# Side chains at the interface of a minibinder and a bacterial cupin

The target is a protein from Pseudomonadota, or possibly one domain of it, belonging to the β-barrel cupin family.

Target sequence: MSETATVVTHRLAPSGAIPNHPRWPLLIYPAVVAIEGDDPAAAFEELFDRNRWPGAWRNGVYPFHHFHSNAHEALGVYSGEVTVQFGGDSGVVVTARPGDVIVLPAGTGHKKLSSRGSLGIVGAYPAGQRPDMNTPLLANARRSAEAVATVALPECDPVYGAKGPLFEHWAR

The site is mostly loops, running through Y62 and from R130 to T135, with a few strand residues and a helical region around L138 and R143. The binder is a 78-residue miniprotein.

Starting binder: MKKEFTIFMSVEGEIYDFTILKIDKDGKESFKLIKIKREDGKEVKLKNDSKLKIAVEEAKVAVANFPDDSEKPGEINI

Computed backbone of the complex, before any changes:
Amino acid sequence: MSETATVVTHRLAPSGAIPNHPRWPLLIYPAVVAIEGDDPAAAFEELFDRNRWPGAWRNGVYPFHHFHSNAHEALGVYSGEVTVQFGGDSGVVVTARPGDVIVLPAGTGHKKLSSRGSLGIVGAYPAGQRPDMNTPLLANARRSAEAVATVALPECDPVYGAKGPLFEHWAR
Amino acid sequence: MKKEFTIFMSVEGEIYDFTILKIDKDGKESFKLIKIKREDGKEVKLKNDSKLKIAVEEAKVAVANFPDDSEKPGEINI
């Protein structure tokens, strides 16, 4: 469907109790999924599942800072626009549009700041990873950082598969 | 209408399973804690733990932001 795209990366230093990932950047894949047909969300669900990021859900992004200490996450925007702050208060602000995929390494803070239109997001996690919810008030910074460091490299880039650009950026 | 949701939250590095009942009556939403379980399944009582009290309130906020189109007790996708 889409050709290999340039991946935008953001390295995120710890922000308060939000650890972010000590080694791997946030990845943004602009316009990598075509928005077509009656159910554009299905394209993301099928893509993520085929690349071993199963169990996709359709929702949005919570409007408070949170992170997953035990799972990586892929988000695909199939409808509307969303503006998200990644990495905590000192992180980066990104506006994502239909066709975009954002890949968060474990520990990456995220919070919806605003949205426009009828927002639709497909989210998924690598096979075998089940997300916990962590918030700044409840997190233990040391334990969160330790958990994040143990989360395995996924088997596949959620968009491009076993040899996708994720592995160029999430190199050791 | 009443519906139960489960949310998995980490509280200072320990994972807990919060079951929250969402009640929608006459357009007014309210939320009630049903139970808290540790990852090993053991039920935990709320009293004497200020962090668990905070976690319960944050769990209610998460449930309030969850789409309610599921036909069975919900597990929050985060």

All structures here were predicted, and each outcome comes from comparing computed interfaces, not from measurement. Every mutant was compared with the parent, meaning the leading design at that point. Mutations are always in the binder, and their contact partners belong to the target.

## The binder's helix and first strand

The first mutant combined K51R and E58D in the helix. K51 had hydrogen-bonded to the L137 backbone, E58 to T135, and both had rested against L138. The pair was predicted to weaken binding. D58 kept the T135 bond, but R51 lost its own, and both drew away from L138, as did the binder's V11 and A55. Poorer cover of that leucine was a likely cause, though neither mutation could be blamed alone.

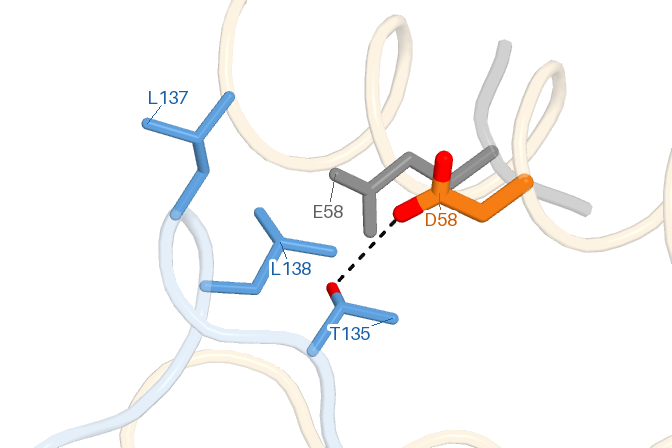
E58D near the target's T135, L137 and L138, with the old side chain gray, the new one orange and target residues blue. Here and below, any dashes link polar atoms that lie close in one sampled model; the text goes by what most predictions agree on, which may be fewer bonds.

E58R reversed the charge of the glutamate lying across T135 and L138. This mutant was expected to be a much weaker binder. The arginine only grazed them, and the binder's V11 and A55 left L138, although its K72 reached W57. A long cation apparently could not replace the acid.

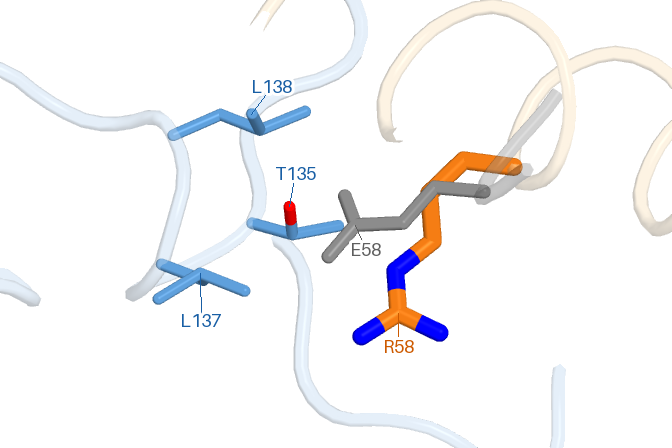
E58R beside the target's T135, L137 and L138.

In the first strand, S10L replaced a serine that touched D132, hydrogen-bonded to N134 and paired its backbone with M133. Predicted binding fell sharply. The complex could not be modelled reliably, perhaps because leucine was too bulky for this polar spot.

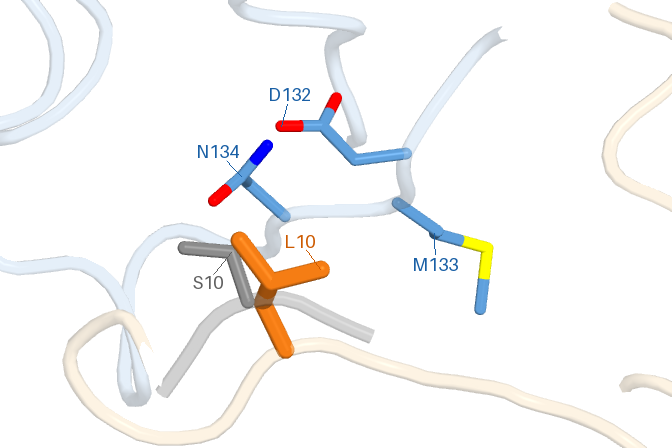
S10L with the target's D132, M133 and N134.

E58D was then paired with F66L, shortening the acid on T135 and L138 and replacing a loop residue that skimmed N59 and Y62. Predicted binding was essentially unchanged. D58 held its T135 bond while cover of L138 thinned, and the binder's L66 and A62 settled against the target's Y62, with A62 also reaching M133. Gains and losses may have cancelled.

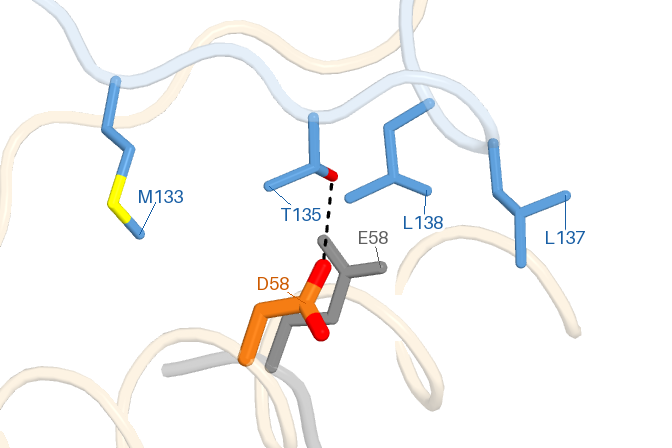
E58D with the target's M133, T135, L137 and L138.

S10W put an indole in place of the serine beside D132, M133 and N134. The result was a far poorer predicted binder. No trustworthy docked arrangement emerged, which again suggested too little room beside the paired backbones.

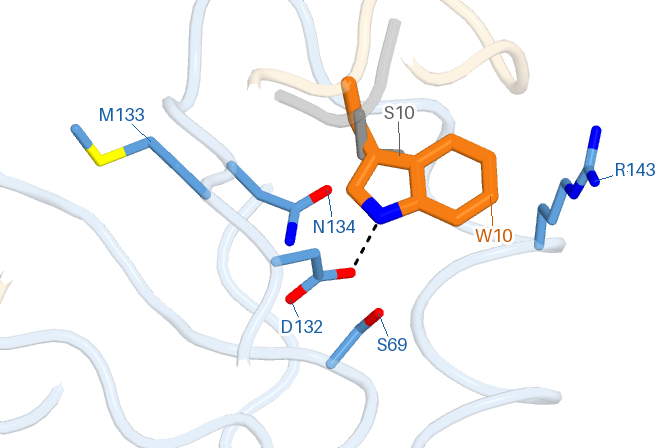
S10W amid the target's S69, D132, M133, N134 and R143.

G13E changed a loop glycine at the fringe of N140 and R143, while E58T replaced the glutamate bonded to T135. Together they were expected to make a weaker binder. E13 stayed peripheral, T58 traded T135 and L138 for F64, and the binder's E12 lost its backbone bond to R143. New contacts with the target's Y62 and P131 seemingly did not compensate.

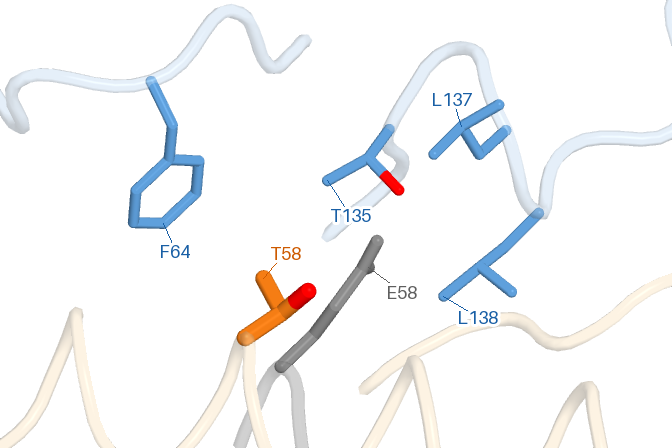
E58T among the target's F64, T135, L137 and L138.

A55M and E58Q altered helix residues that both leaned on L138, the glutamate also bonding to T135. They were predicted to weaken binding substantially. Both new side chains still met L138, but the T135 bond disappeared, as did the bond from the binder's K51 to L137. Despite gains elsewhere, added bulk, lost charge or both may have unsettled the helix.

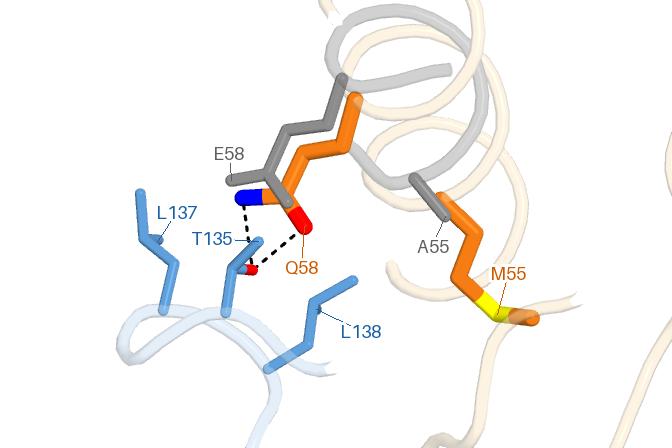
E58Q and A55M facing the target's T135, L137 and L138.

## The tail and the edges of the site

V11K replaced a strand valine against L138, and I78A trimmed the terminal isoleucine, which lay on Y62 and H68. This mutant was a comparable predicted binder. K11 hardly reached L138, while A78 nestled against the target's V61 and Y62 and made a backbone hydrogen bond to H66. A resettled tail may have offset the loss.

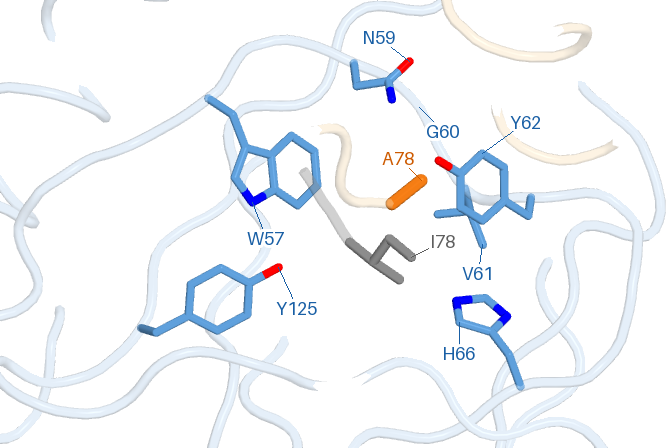
I78A with the target's W57, N59, G60, V61, Y62, H66 and Y125.

I78Q gave that same position, next to Y62 and H68, a polar amide. It was predicted to strengthen binding and became the parent. Q78 lay against W57, Y62 and H66, while the binder's A62, F66 and N77 gained contact with the target's Y62, N59 and Y125 respectively, though A55 eased off L138. Glutamine probably suited this mix of aromatic and polar groups better than a branched hydrocarbon did.

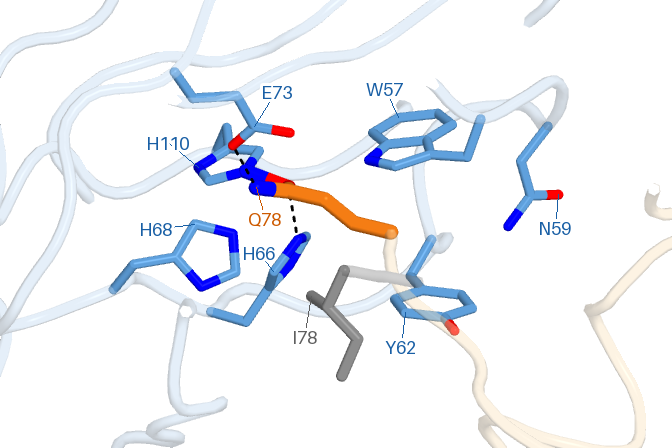
I78Q with the target's W57, N59, Y62, H66, H68, E73 and H110.

D17S removed a second-strand acid that formed a salt bridge with R130 in the new parent, and A55T enlarged an alanine just brushing L138. A much weaker binder was expected from this pair. Its placement on the target became uncertain. Losing the bridge or putting a β-branched residue in the helix could each have contributed.

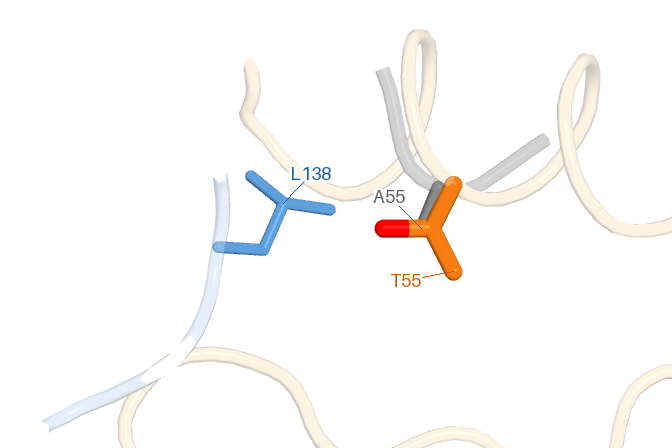
A55T next to the target's L138.

N77H changed a tail asparagine resting on W57, Y125 and P131. It made no appreciable difference to predicted binding. Histidine kept the same partners, so either polar, planar group seemed to fit.

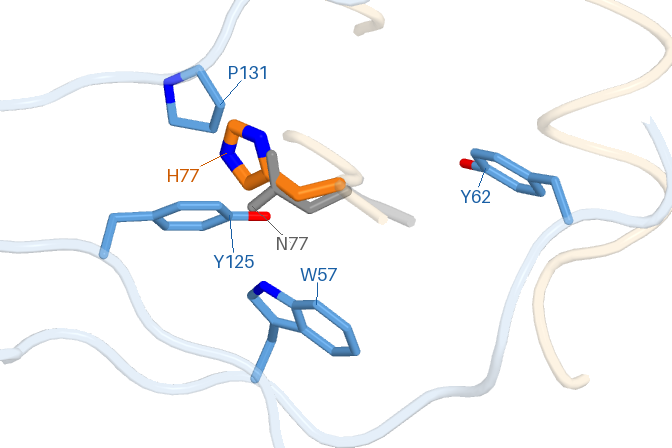
N77H with the target's W57, Y62, Y125 and P131.

## Around the target's R130–N134 stretch

F8L shrank a first-strand residue that covered R130, P131 and D132 and paired its backbone with M133. The mutant was expected to bind about as well as the parent. Leucine lost only P131, suggesting that the aromatic ring was dispensable.

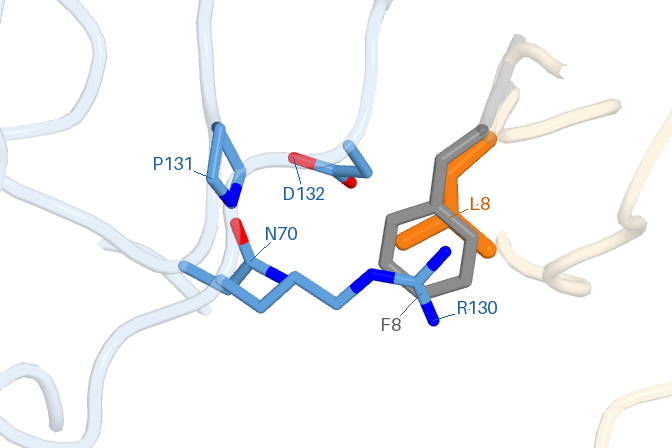
F8L with the target's N70, R130, P131 and D132.

S10K placed a cation where serine touched D132 and bonded to M133 and N134. Binding was predicted to weaken greatly. Lysine did form a salt bridge with D132 and a hydrogen bond to the target's S69, but the N134 bond vanished, and the binder's F8 lost P131, D132 and its backbone pairing with M133. Accommodating the long side chain probably pried the strand loose.

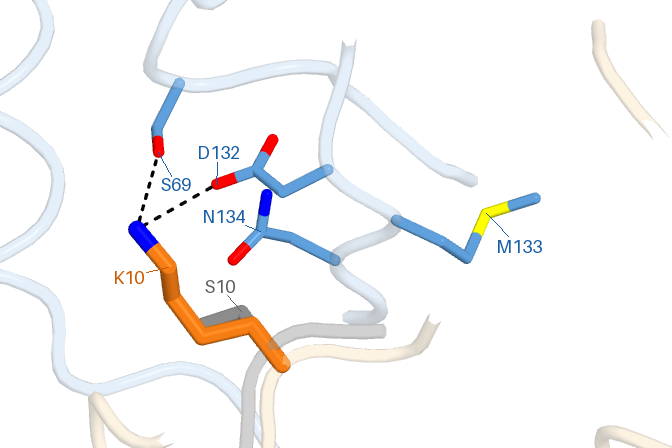
S10K with the target's S69, D132, M133 and N134.

V11I lengthened the valine on L138, and E75R reversed a tail acid that formed a salt bridge with R130. This was a poorer predicted binder. I11 only brushed L138, R75 found no lasting partner, and the binder's D17 also lost R130 while F8 slipped off P131 and D132. Charge repulsion was plausible, but was not isolated from V11I.

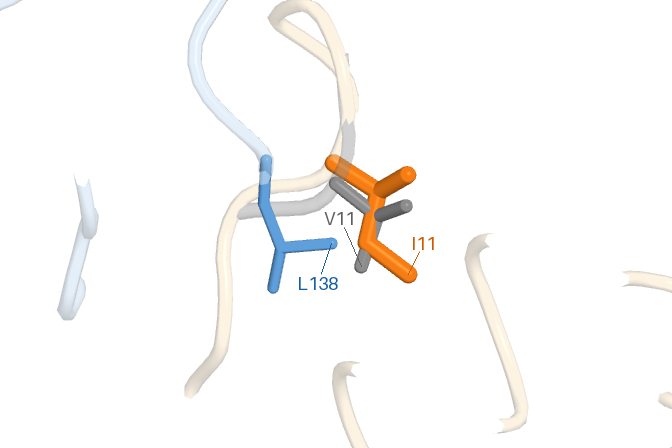
V11I beside the target's L138.

I7N made a first-strand residue polar where it had only marginal contact with M133. The mutation was predicted to weaken binding. Asparagine touched M133 just as lightly, so the contacts did not explain the result.

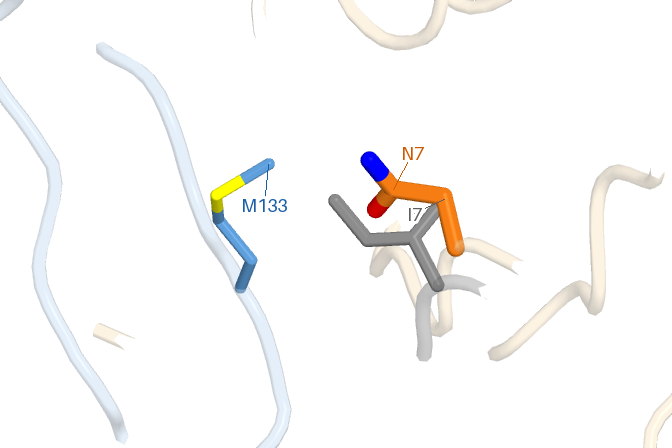
I7N near the target's M133.

## The helix face from Y62 to L138 on the target

N65H replaced a helix asparagine lying on the target's Y62 and P63. Predicted binding held level. Histidine met the same residues, apparently offering an equivalent surface.

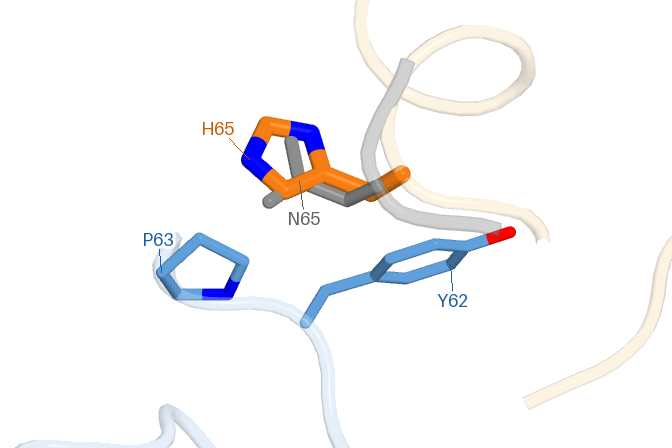
N65H against the target's Y62 and P63.

E58H put an imidazole in place of the glutamate that bonded to T135 and lay against L138. The mutant was expected to be a weaker binder. Histidine preserved those contacts, so they gave no explanation, although every mutant lacking an acid here had fared worse than its parent.

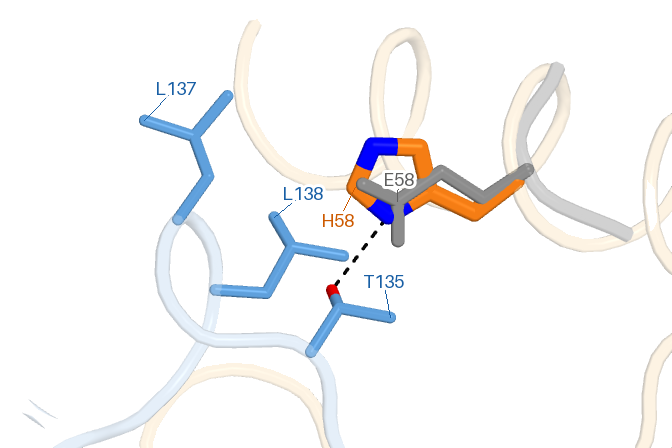
E58H with the target's T135, L137 and L138.

E14D shortened a second-strand acid paired with R143, and A62M extended a helix alanine touching the target's Y62. Together they were predicted to strengthen binding, and both were kept. D14 retained the salt bridge, while M62 spread across the target's Y62, F64 and M133 and made a backbone hydrogen bond to Y62. Light contacts from the binder's S10, V11 and N65 dropped away. Filling a hydrophobic patch was the likely benefit, though A62M was never tried alone.

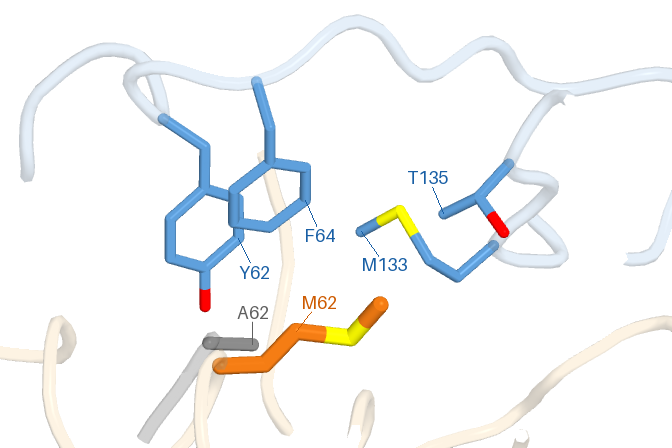
A62M with the target's Y62, F64, M133 and T135.

## The resulting interface

The best design carried E14D, A62M and I78Q, and was a far better predicted binder than the start.

Final binder: MKKEFTIFMSVEGDIYDFTILKIDKDGKESFKLIKIKREDGKEVKLKNDSKLKIAVEEAKVMVANFPDDSEKPGEINQ

In its confidently modelled complex, the binder's Q78 hydrogen-bonded to N59 and the backbone from G60 to Y62 of the target, while its own backbone bonded to H66, H68 and H110.

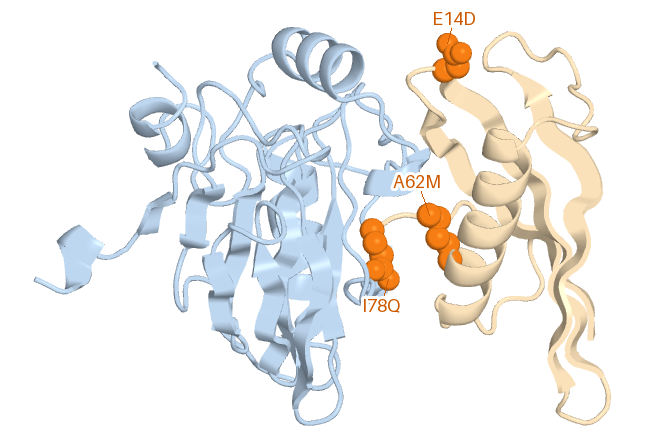
The whole final complex, with the target pale blue, the binder pale orange and side chains differing from the start as orange spheres.

## What the predictions favor for this target

The predictions favored a binder strand paired with the target's M133 through positions 8 and 10. Phenylalanine or leucine served at 8, but 10 favored the small, polar serine, with leucine, tryptophan and lysine all very costly. Isoleucine was preferable to asparagine at 7.

Along the helix, the models favored keeping K51 and I54 against the target's L137 and L138, and an acid at 58 to bond with T135. Glutamate was the safest choice there, and arginine one to avoid. Both mutants that enlarged A55 did badly, though each carried another mutation. Methionine at 62 appeared to suit the target's Y62, F64 and M133.

Acids at binder position 14, facing R143, and at 17 and 75, facing R130, looked worth keeping, although none was changed alone. Glutamine was favored at 78, while 65 and 77 accepted asparagine or histidine. Above all, the predictions argued against gaining a side-chain contact at the expense of the strand's backbone pairing.